Student: The target is a NIPSNAP domain-containing protein from Actinomycetes: MIHELREYRALPGRAEDLHRRFADDTLALFAEFGLQVEGFWHEAGNRARIVYLLAFPDLEAADAHWARFQADPRWRALKARTESDGPLISEIRSTFLITPAYARS

The starting antibody Fv, with heavy (HC) and light (LC) chains each numbered sequentially, is: VH: QVQLVQSGAEVKKPGSSVKVSCKASGGSFPVYIYSWVRQAPGQGLEYLGYIDPYDGKTNYNEKFKGRVTITADKSTSTAYMELSSLRSEDTAVYYCARARLHFEGDIIFIDVWGQGTMVTVSS VL: DVVMTQSPLSLPVTLGQPASISCRSSQSLDKRAPNMGLNWFQQRPGQSPRRLIYKTYLRSSGVPDRFSGSGSGTDFTLKISRVEAEDVGVYYCMQSEQFPLTFGQGTKLEIK

This is the structural model for those sequences.
């Protein structure tokens, strides 16, 4: 079991569009493609900064699940439509996390 | 696991064309993109471009645009690279490489390489 | 195109000793997707390249933990904590922040 921390910064004026895309469409697609969300937040006082945590069996599974999601025609169409006036996101960070032995329960 | 098996070595004359095949095993062919990279003898690696087999979209390194054509056949899980107007400088090992586009197609991650195909251009 | 510059180009190392390979990009790789666009490949003599490191620091499956990657911006490093005989080959960095993908010139690691 490994986790992936994802950190997004929305472009100025685009934060609510990004939240809407997650809420209306993207999180459901994540569930369908095995992108298992274990937490989803925005920074307190800053809706332009979204942070979420994914869980995967291993790194190979993470790579495969992301590849299938990113190739899906519904996602491709959604991204093209929602970003027709420019991108929503200025920065994305991805950090893979390993639970150290002392923190396992 | 995933393997990329390329067609055999070729000897070509200047001005001709070569078409190299790359058969993917292990399923999920249209989920990934397929890149082509070459390595001239004793030299480093040079990226030619890619194809997305899902929709047939390609992107070519401008250095090769007009001479390179990359195609894919989903029914045989095979990608192809054709290079035309060959010169002696095109003598190289040509690799296919499986990759994926991360997020919105901005980042390409090459993960698996074929065995390479030697193309020799000589008169 | 983004130019990738490796140093050194030739790296003779005594077995069991550490090795370090530097890769510098002509433009920052931290624009839109920090740490995601830098990769390392190993090419053993007579073989195809194999991926060692992607996203700057992630080891591919089957890569020993003596290999590690680090860096940001324009400066990146591949380290081998204890060189083994099987590590002989040429090491390439590659950026995937901007199309076309571009590689460093390669660093030839040899056992002295």
């Amino acid at each position: 079991m490994i986790h992936e921390l994802r950190e997004y910064r929305a472009l100025p004026g685009r934060a609510e569009d990004l939240h809407r895309r997650f809420a209306d469409d993207t999180l459901a697609l994540f569930a369908e493609f095995g992108l298992q969300v274990e937490g989803f937040w925005h920074e307190a006082g800053n809706r332009a900064r979204i942070v979420y945590l994914l869980a995967f069996p291993d790194l190979e599974a993470a790579d495969a699940h992301w590849a299938r999601f990113q190739a899906d025609p519904r996602w491709r169409a959604l991204k093209a439509r929602t970003e027709s006036d420019g991108p929503l996101i200025s920065e994305i960070r991805s950090t893979f996390l390993i639970t150290p032995a002392y923190a396992r329960s | 696991q995933v393997q990329l098996v390329q067609s055999g070595a070729e000897v070509k004359k200047p001005g001709s064309s070569v078409k190299v095949s790359c058969k993917a095993s292990g399923g999920s062919f249209p989920v990934y993109i397929y890149s082509w990279v070459r390595q001239a003898p004793g030299q480093g690696l040079e990226y030619l471009g890619y194809i997305d087999p899902y929709d047939g979209k390609t992107n070519y390194n401008e250095k090769f645009k007009g001479r390179v054509t990359i195609t894919a056949d989903k029914s045989t899980s095979t990608a192809y690279m054709e290079l035309s107007s060959l010169r002696s400088e095109d003598t190289a090992v040509y690799y296919c490489a499986r990759a994926r586009l991360h997020f919105e197609g901005d980042i390409i991650f090459i993960d698996v390489w074929g065995q390479g195909t030697m193309v020799t251009v000589s008169s | 195109d983004v130019v990738m510059t490796q140093s050194p180009l030739s790296l003779p190392v005594t077995l069991g000793q550490p090795a370090s390979i530097s890769c510098r990009s002509s433009q920052s790789l931290d624009k839109r997707a920090p740490n995601m666009g830098l990769n390392w490949f190993q090419q053993r003599p007579g073989q195809s390249p194999r991926r060692l490191i992607y996203k700057t620091y992630l080891r591919s499956s089957g890569v020993p933990d003596r290999f590690s990657g680090s860096g940001s911006g324009t400066d990146f490093t591949l380290k081998i904590s204890r060189v083994e005989a099987e590590d002989v080959g040429v090491y390439y960095c590659m950026q995937s922040e901007q199309f076309p993908l571009t590689f460093g010139q390669g660093t030839k690691l040899e056992i002295k």

Tutor: Every structure and binding effect here is computed, and none is measured.

Student: The first round puts lysine in place of LC Arg32, aspartate in place of LC Tyr57 and arginine in place of LC Leu58. Does that hurt or help binding?

Tutor: It is predicted to hurt badly, so the starting design remains the template, the best design so far. There, LC Arg32 and LC Tyr57 hydrogen-bond to the backbones of target Ile92 and Phe96 respectively, and LC Leu58 rests against target Leu59 and Phe96. New charges may suit that oily patch poorly, but the variant cannot be placed reliably, so its contacts are unknown.

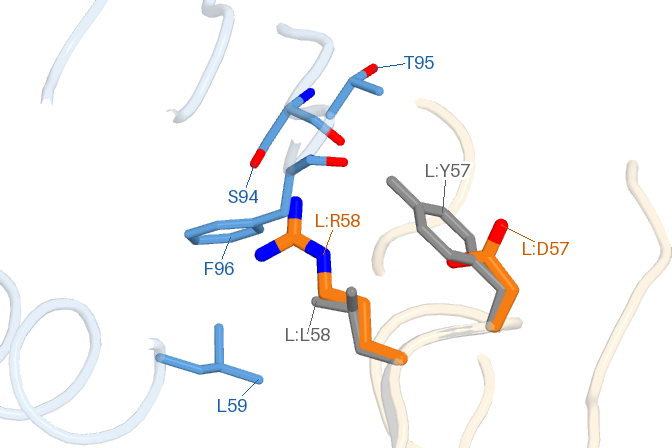
Arginine in place of LC Leu58 and aspartate in place of LC Tyr57, overlaid on the template's pose near target Leu59 and Phe96, with old side chains gray, new ones orange and target residues blue. In every panel, a dashed line is a polar contact in that particular model; the text follows the consensus of the predictions, so the two can differ.

Student: Is arginine in place of LC Tyr57 an upgrade over the template?

Tutor: No, it's a predicted sideways move, and the template stays. This CDR-L2 position loses its hydrogen bond to target Phe96. Possibly in compensation, HC Leu101 gains a backbone hydrogen bond with target Gln70, and LC Arg51 a salt bridge with target Asp63.

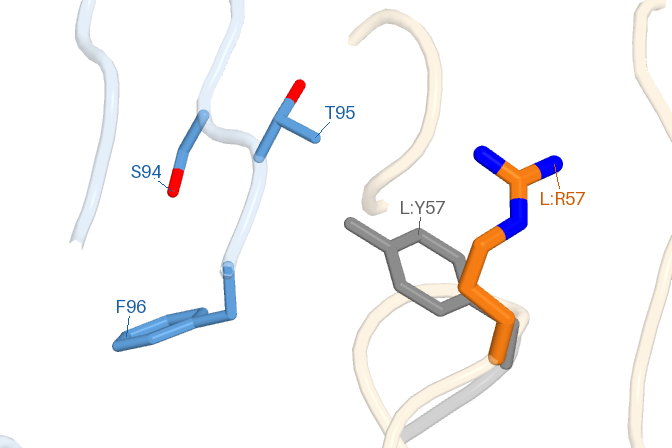
Arginine in place of LC Tyr57, near target Ser94, Thr95 and Phe96.

Student: Does tyrosine in place of LC Arg32 enhance binding?

Tutor: No, it reduces predicted binding. The arginine, in CDR-L1, pairs backbone to backbone with target strand residue Ile92, which tyrosine only grazes. The side chain may influence whether the loop lines up for that bond.

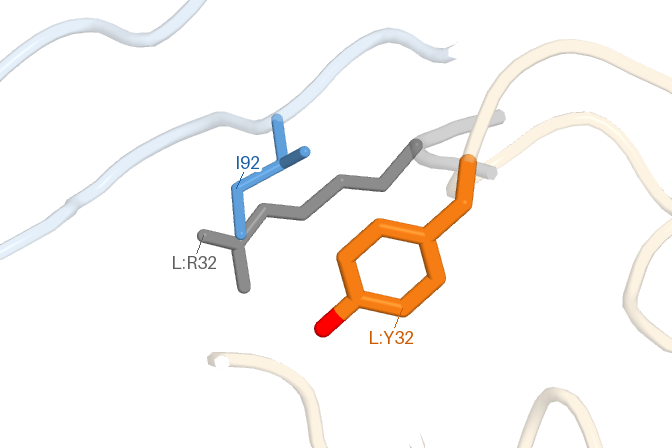
Tyrosine in place of LC Arg32, near target Ile92, with the old binder overlaid on the new pose.

Student: With leucine in place of HC Tyr54, lysine in place of LC Tyr54 and arginine in place of LC Lys55, is binding predicted to be stronger?

Tutor: No, it is predicted to be weaker. HC position 54 shifts from target Pro73 to Arg76. LC position 54 trades packing and a hydrogen bond at target Asp63 for a salt bridge, and leaves target Leu59. LC Arg55 reaches target Phe96, but LC Arg32 and LC Tyr57 lose their bonds to the target backbone, which may outweigh the gains.

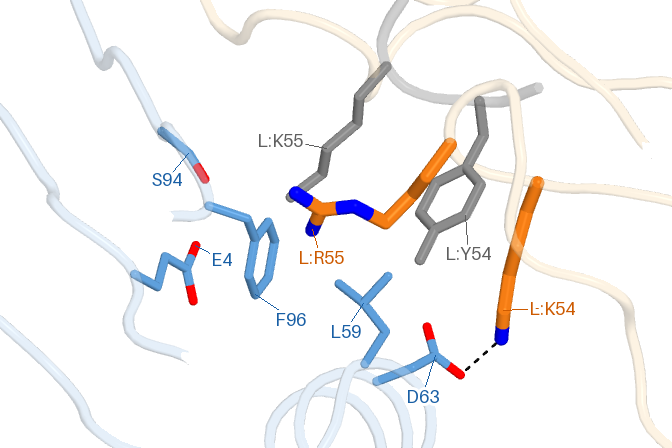
Arginine in place of LC Lys55 and lysine in place of LC Tyr54, near target Leu59, Asp63 and Phe96.

Student: Would phenylalanine in place of HC Gly105 be expected to raise or lower binding?

Tutor: Raise it, most likely, and by a large predicted margin, so this becomes the template. Glycine makes no lasting contact from this CDR-H3 position, whereas the ring lies against target Glu91 and Ile92, plausibly burying exposed strand surface. HC Glu104 also gains a salt bridge with target Arg21.

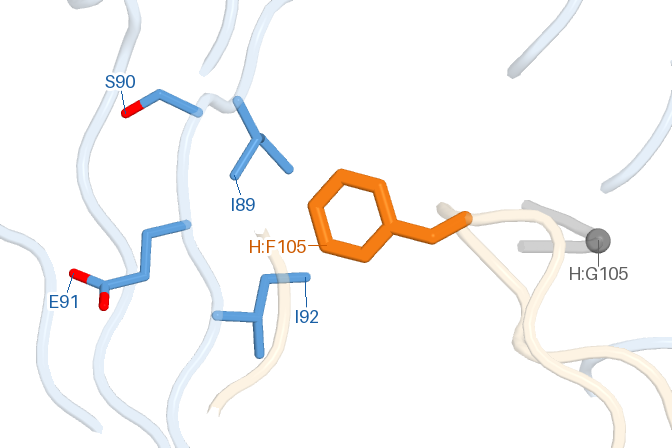
Phenylalanine in place of HC Gly105, near target Ile89, Glu91 and Ile92, with the old binder overlaid on the new pose.

Student: I need a binder at least as good as the template. Do serine in place of HC Pro30, valine in place of HC Ile33 and proline in place of HC Phe103 clear that bar?

Tutor: Yes, they are predicted to surpass it, and all three carry forward. HC Pro103 gives up target Tyr8 and Ile92, keeps target Trp66, Phe69, Gln70 and Trp75, and adds a backbone hydrogen bond to the last. HC Ser30 brushes target Ala71, while HC position 33 still lacks stable contact. Nearby, HC Val31 gains a hydrogen bond to target Gln70, as HC Arg100 loses one and meets target Trp66. Proline may steady the loop against the aromatic cluster, but its share cannot be separated.

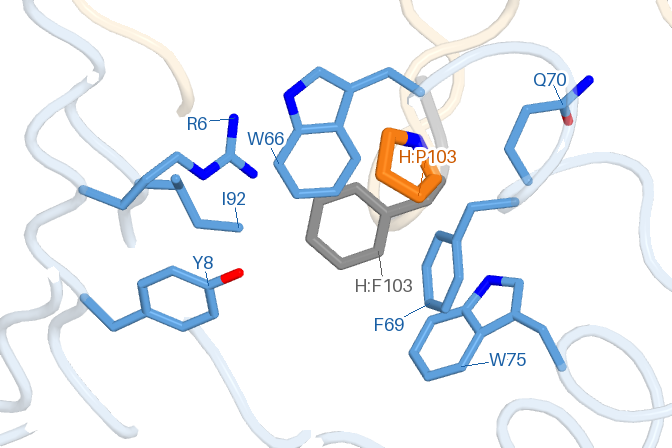
Proline in place of HC Phe103, near target Trp66, Phe69, Gln70 and Trp75.

Student: Does tryptophan in place of HC Tyr32 hurt or help?

Tutor: It hurts predicted binding. Either ring sits against target helix residue Ala67 from CDR-H1, so the contacts don't explain the drop.

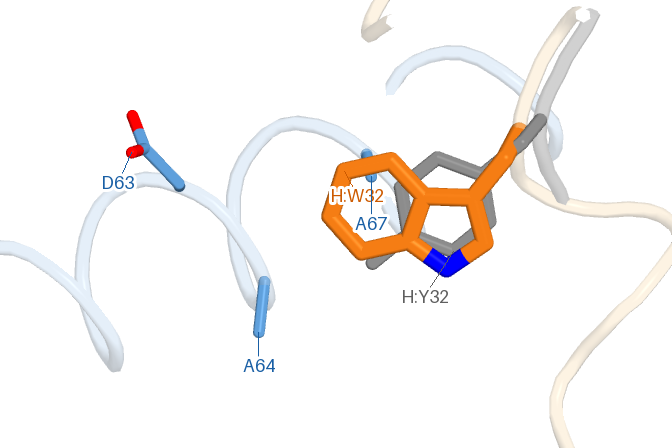
Tryptophan in place of HC Tyr32, near target Asp63, Ala64 and Ala67.

Student: Is glycine in place of HC Val31, with phenylalanine in place of HC Pro103 and asparagine in place of LC Met36, an upgrade?

Tutor: No, it's a predicted downgrade. The phenylalanine adds contact with target Arg6, Tyr8 and Ile92. However, glycine gives up nearly all the valine's contact with target Ala67, Arg68, Gln70 and Ala71, and asparagine only skims target Ser94, where methionine covers both it and Ile92. Lost nonpolar packing may be the cost.

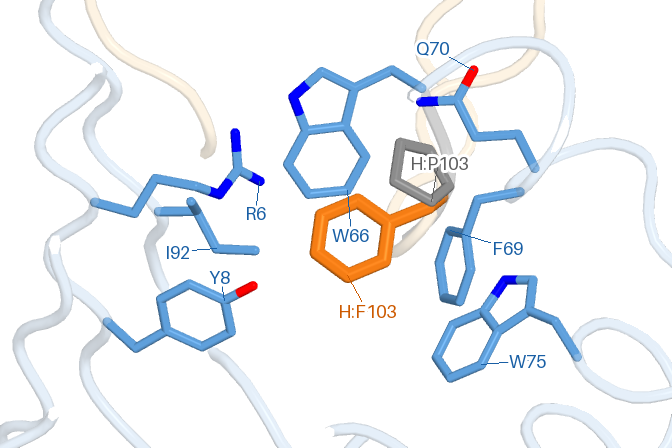
Phenylalanine in place of HC Pro103, near target Arg6, Tyr8, Trp66 and Trp75.

Student: Do glutamine in place of HC Leu101, tyrosine in place of LC Lys31 and isoleucine in place of LC Leu58 enhance binding?

Tutor: No, computed binding falls. The first two positions have only glancing contacts, which dwindle further. The isoleucine keeps target Leu59 and Phe96, and LC Lys55 now also meets that ring. These small shifts offer no clear cause.

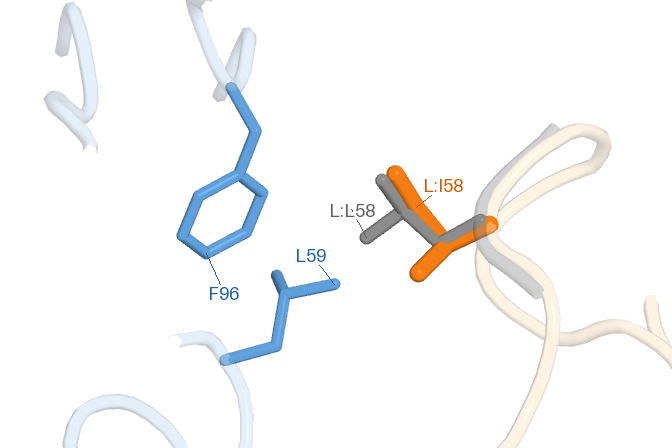
Isoleucine in place of LC Leu58, near target Leu59 and Phe96.

Student: Is the variant with glutamate in place of HC His102 predicted to bind more strongly?

Tutor: Yes, its modelled binding is stronger, and it becomes the template. Histidine merely grazes target Ile92, whereas glutamate forms a salt bridge with target strand residue Arg6. That charge pairing probably helps, especially as positive LC Lys55 lies close to the same arginine. LC Lys55 also gains a salt bridge with target Glu4, although HC Val31 and HC Pro103 lose their backbone hydrogen bonds.

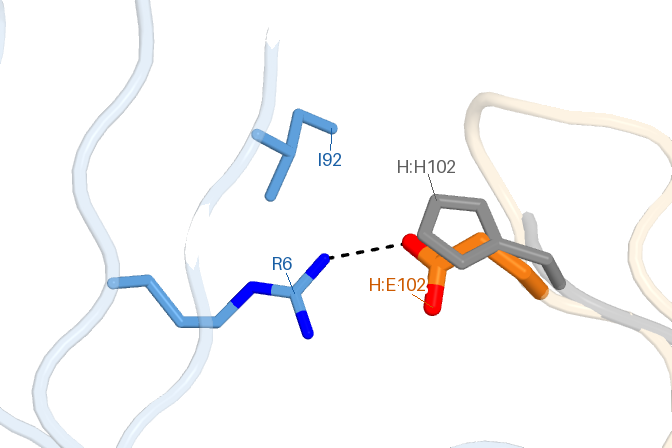
Glutamate in place of HC His102, near target Arg6 and Ile92.

Student: Would tryptophan in place of HC Phe105, leucine in place of LC Pro34 and arginine in place of LC Ser61 raise or lower binding?

Tutor: Lower it, according to the prediction. Tryptophan keeps target Ile89, Glu91 and Ile92 and adds Ser90. Leucine exchanges target Glu91 for packing and a backbone bond with Ile92, and arginine turns a faint contact with target Glu60 into a salt bridge. These apparent gains leave the result unexplained.

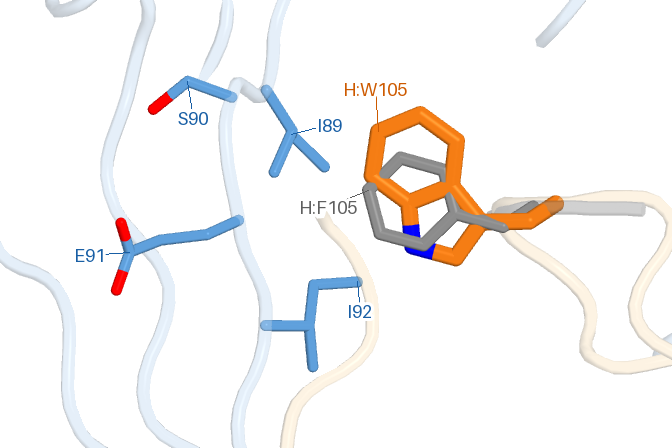
Tryptophan in place of HC Phe105, near target Ile89 through Ile92.

Student: Does phenylalanine in place of HC Glu104 at least equal the template?

Tutor: Yes, it is predicted to match it, though the template keeps glutamate. Both residues contact target Tyr8, Trp75, Ile89 and Ile92. The ring loses the salt bridge to target Arg21 and backbone bond to Lys79, but reaches target Phe30 and Trp66 and removes a negative charge near Glu83. The trade seems to balance.

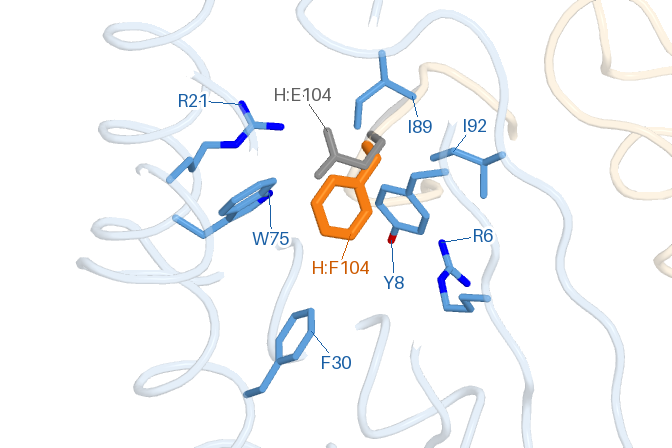
Phenylalanine in place of HC Glu104, near target Tyr8, Arg21, Phe30 and Trp75.

Student: Say whether leucine in place of HC Phe105, methionine in place of LC Asp30 and asparagine in place of LC Tyr54 hurt or help.

Tutor: They are expected to hurt. Leucine keeps target Ile92 but loses Ile89 and Glu91. Asparagine gives up the framework tyrosine's hydrogen bond and packing with target Asp63, while LC position 30 stays marginal. Both smaller side chains may lack the reach of the rings they replace.

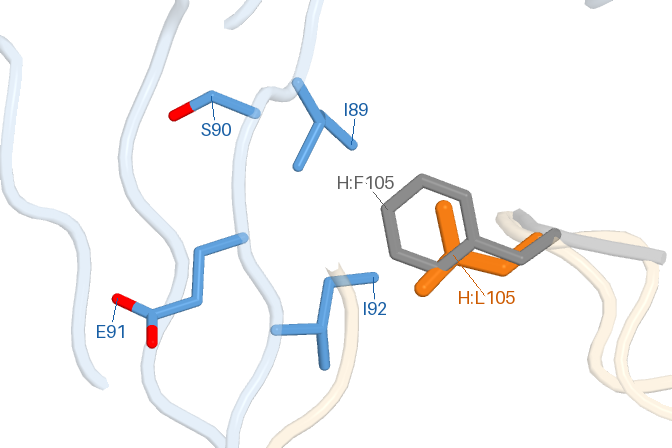
Leucine in place of HC Phe105, near target Ile89 through Ile92.

Student: Is aspartate in place of HC Tyr54 an upgrade?

Tutor: No, predicted binding is about level, and the template stands. This CDR-H2 position swaps ring contact with target Pro73 and Arg76 for a salt bridge to that arginine, apparently an even exchange.

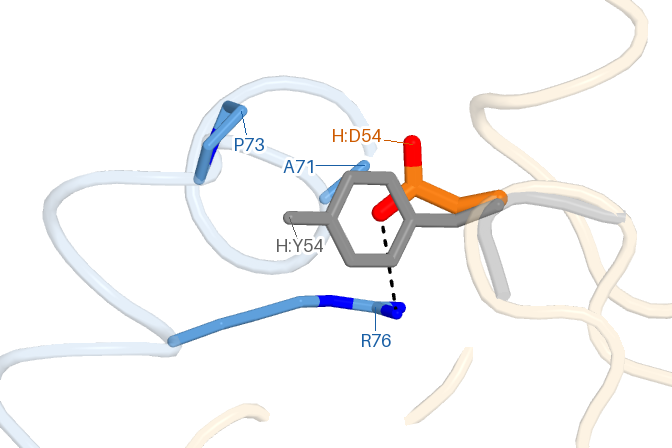
Aspartate in place of HC Tyr54, near target Pro73 and Arg76.

Student: Do leucine in place of HC Val31, tryptophan in place of HC Asp52 and tryptophan in place of HC Phe105 enhance binding?

Tutor: No, they reduce modelled binding. Leucine loses target Ala67 and Ala71, though it gains a backbone bond with Gln70. HC Trp52 lies against target Gln70, Ala71 and Arg76 but forfeits the salt bridge to the last, and HC Trp105 trades target Glu91 for Ser90. Extra bulk may be a poor return for the lost charge pair.

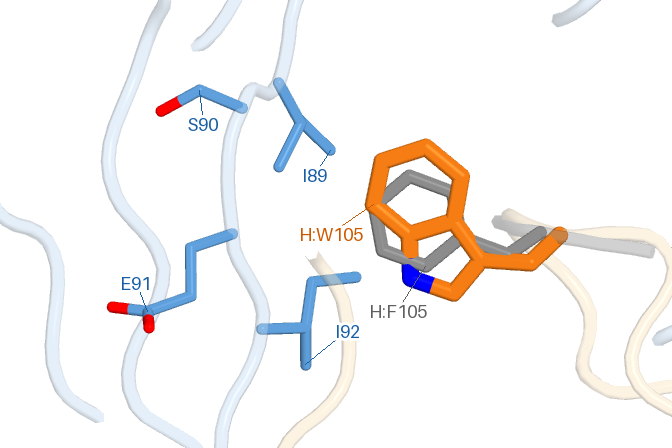
Tryptophan in place of HC Phe105, near target Ile89, Ser90, Glu91 and Ile92.

Student: Is tyrosine in place of LC Ala33 predicted to strengthen binding?

Tutor: No, it is predicted to weaken it. Alanine hardly reaches target Ile92, while tyrosine covers Ile92 and Ser94 and hydrogen-bonds to target Arg6. Yet LC Met36 loses target Ile92, and LC Lys55 its salt bridge with target Glu4, suggesting that the ring displaces useful neighbours.

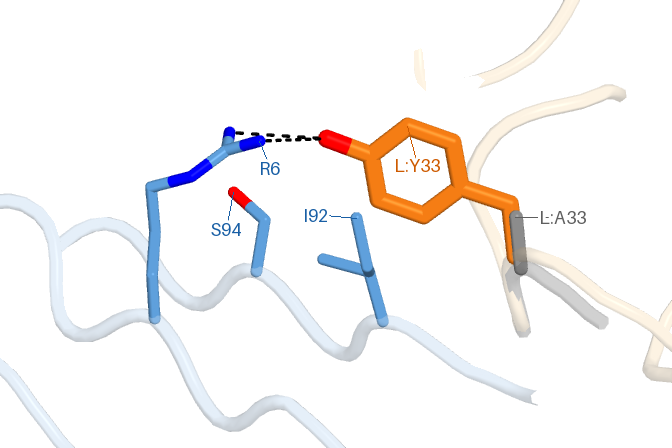
Tyrosine in place of LC Ala33, near target Arg6, Ile92 and Ser94.

Student: Would aspartate in place of HC Glu102, phenylalanine in place of HC Pro103 and methionine in place of HC Phe105 raise or lower binding?

Tutor: Lower it sharply, by the prediction. Aspartate still pairs with target Arg6, methionine keeps the same partners, and phenylalanine adds target Arg6, Phe30 and Lys79. Elsewhere, HC Val31, Arg100 and Leu101 lose packing against target Arg68, Asp63 and Gln70 respectively. The reshaped loop may sit less well along that helix, though the contacts hardly explain so large a fall.

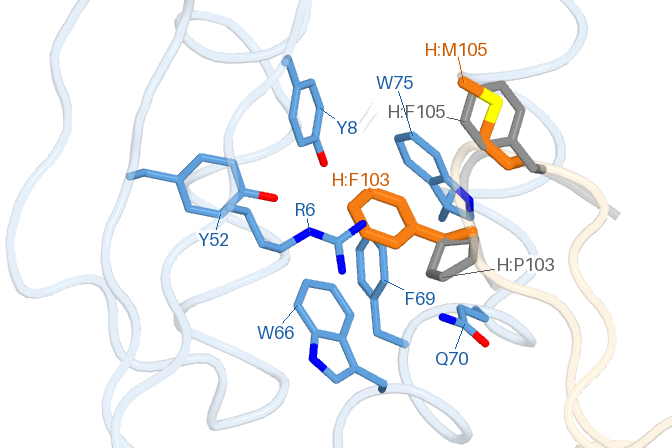
Phenylalanine in place of HC Pro103 and methionine in place of HC Phe105, near target Arg6, Trp66, Phe69 and Trp75.

Student: Which design is best overall?

Tutor: The template from the tenth round, predicted to bind far better than the start: VH: QVQLVQSGAEVKKPGSSVKVSCKASGGSFSVYVYSWVRQAPGQGLEYLGYIDPYDGKTNYNEKFKGRVTITADKSTSTAYMELSSLRSEDTAVYYCARARLEPEFDIIFIDVWGQGTMVTVSS VL: DVVMTQSPLSLPVTLGQPASISCRSSQSLDKRAPNMGLNWFQQRPGQSPRRLIYKTYLRSSGVPDRFSGSGSGTDFTLKISRVEAEDVGVYYCMQSEQFPLTFGQGTKLEIK

It carries serine in place of HC Pro30, valine in place of HC Ile33, glutamate in place of HC His102, proline in place of HC Phe103 and phenylalanine in place of HC Gly105.

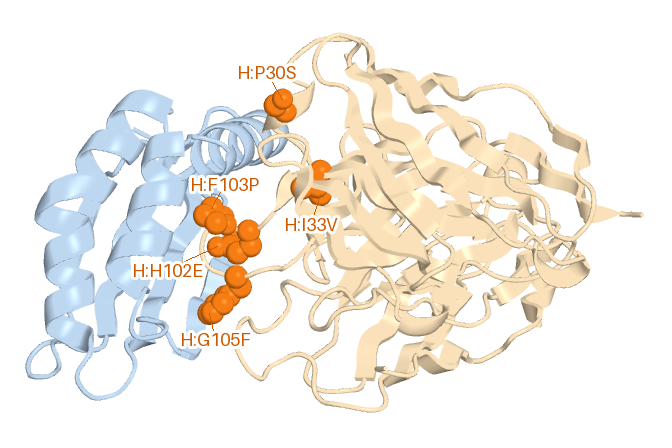
The whole final complex, with the target pale blue, the binder pale orange and side chains that differ from the start as orange spheres.

Student: What does this target want from a binder?

Tutor: The predictions favor a CDR-H3 with glutamate at HC 102 for target Arg6 and phenylalanine at HC 105 against target Ile89, Glu91 and Ile92, each supported by a single substitution. They also favor proline at HC 103 beside the target's aromatic cluster, though only combined substitutions support that. HC 104 accepts glutamate or phenylalanine, HC 54 tyrosine or aspartate, and LC 57 tyrosine or arginine.

Around that core, the favored design holds the target's helices with HC Val31 and Tyr32 on target Ala67, HC Asp52 on target Arg76, and HC Arg100 and LC Tyr54 on target Asp63. LC Arg32 bonds to the target strand's backbone, while LC Met36 and Leu58 supply nonpolar packing.

The predictions disfavor tryptophan at HC 32 and tyrosine at LC 32 or 33, as well as every combination tried that replaces HC Pro103, HC Phe105 or LC Tyr54. Added contacts alone do not ensure better predicted binding, so weigh each against what its neighbours lose.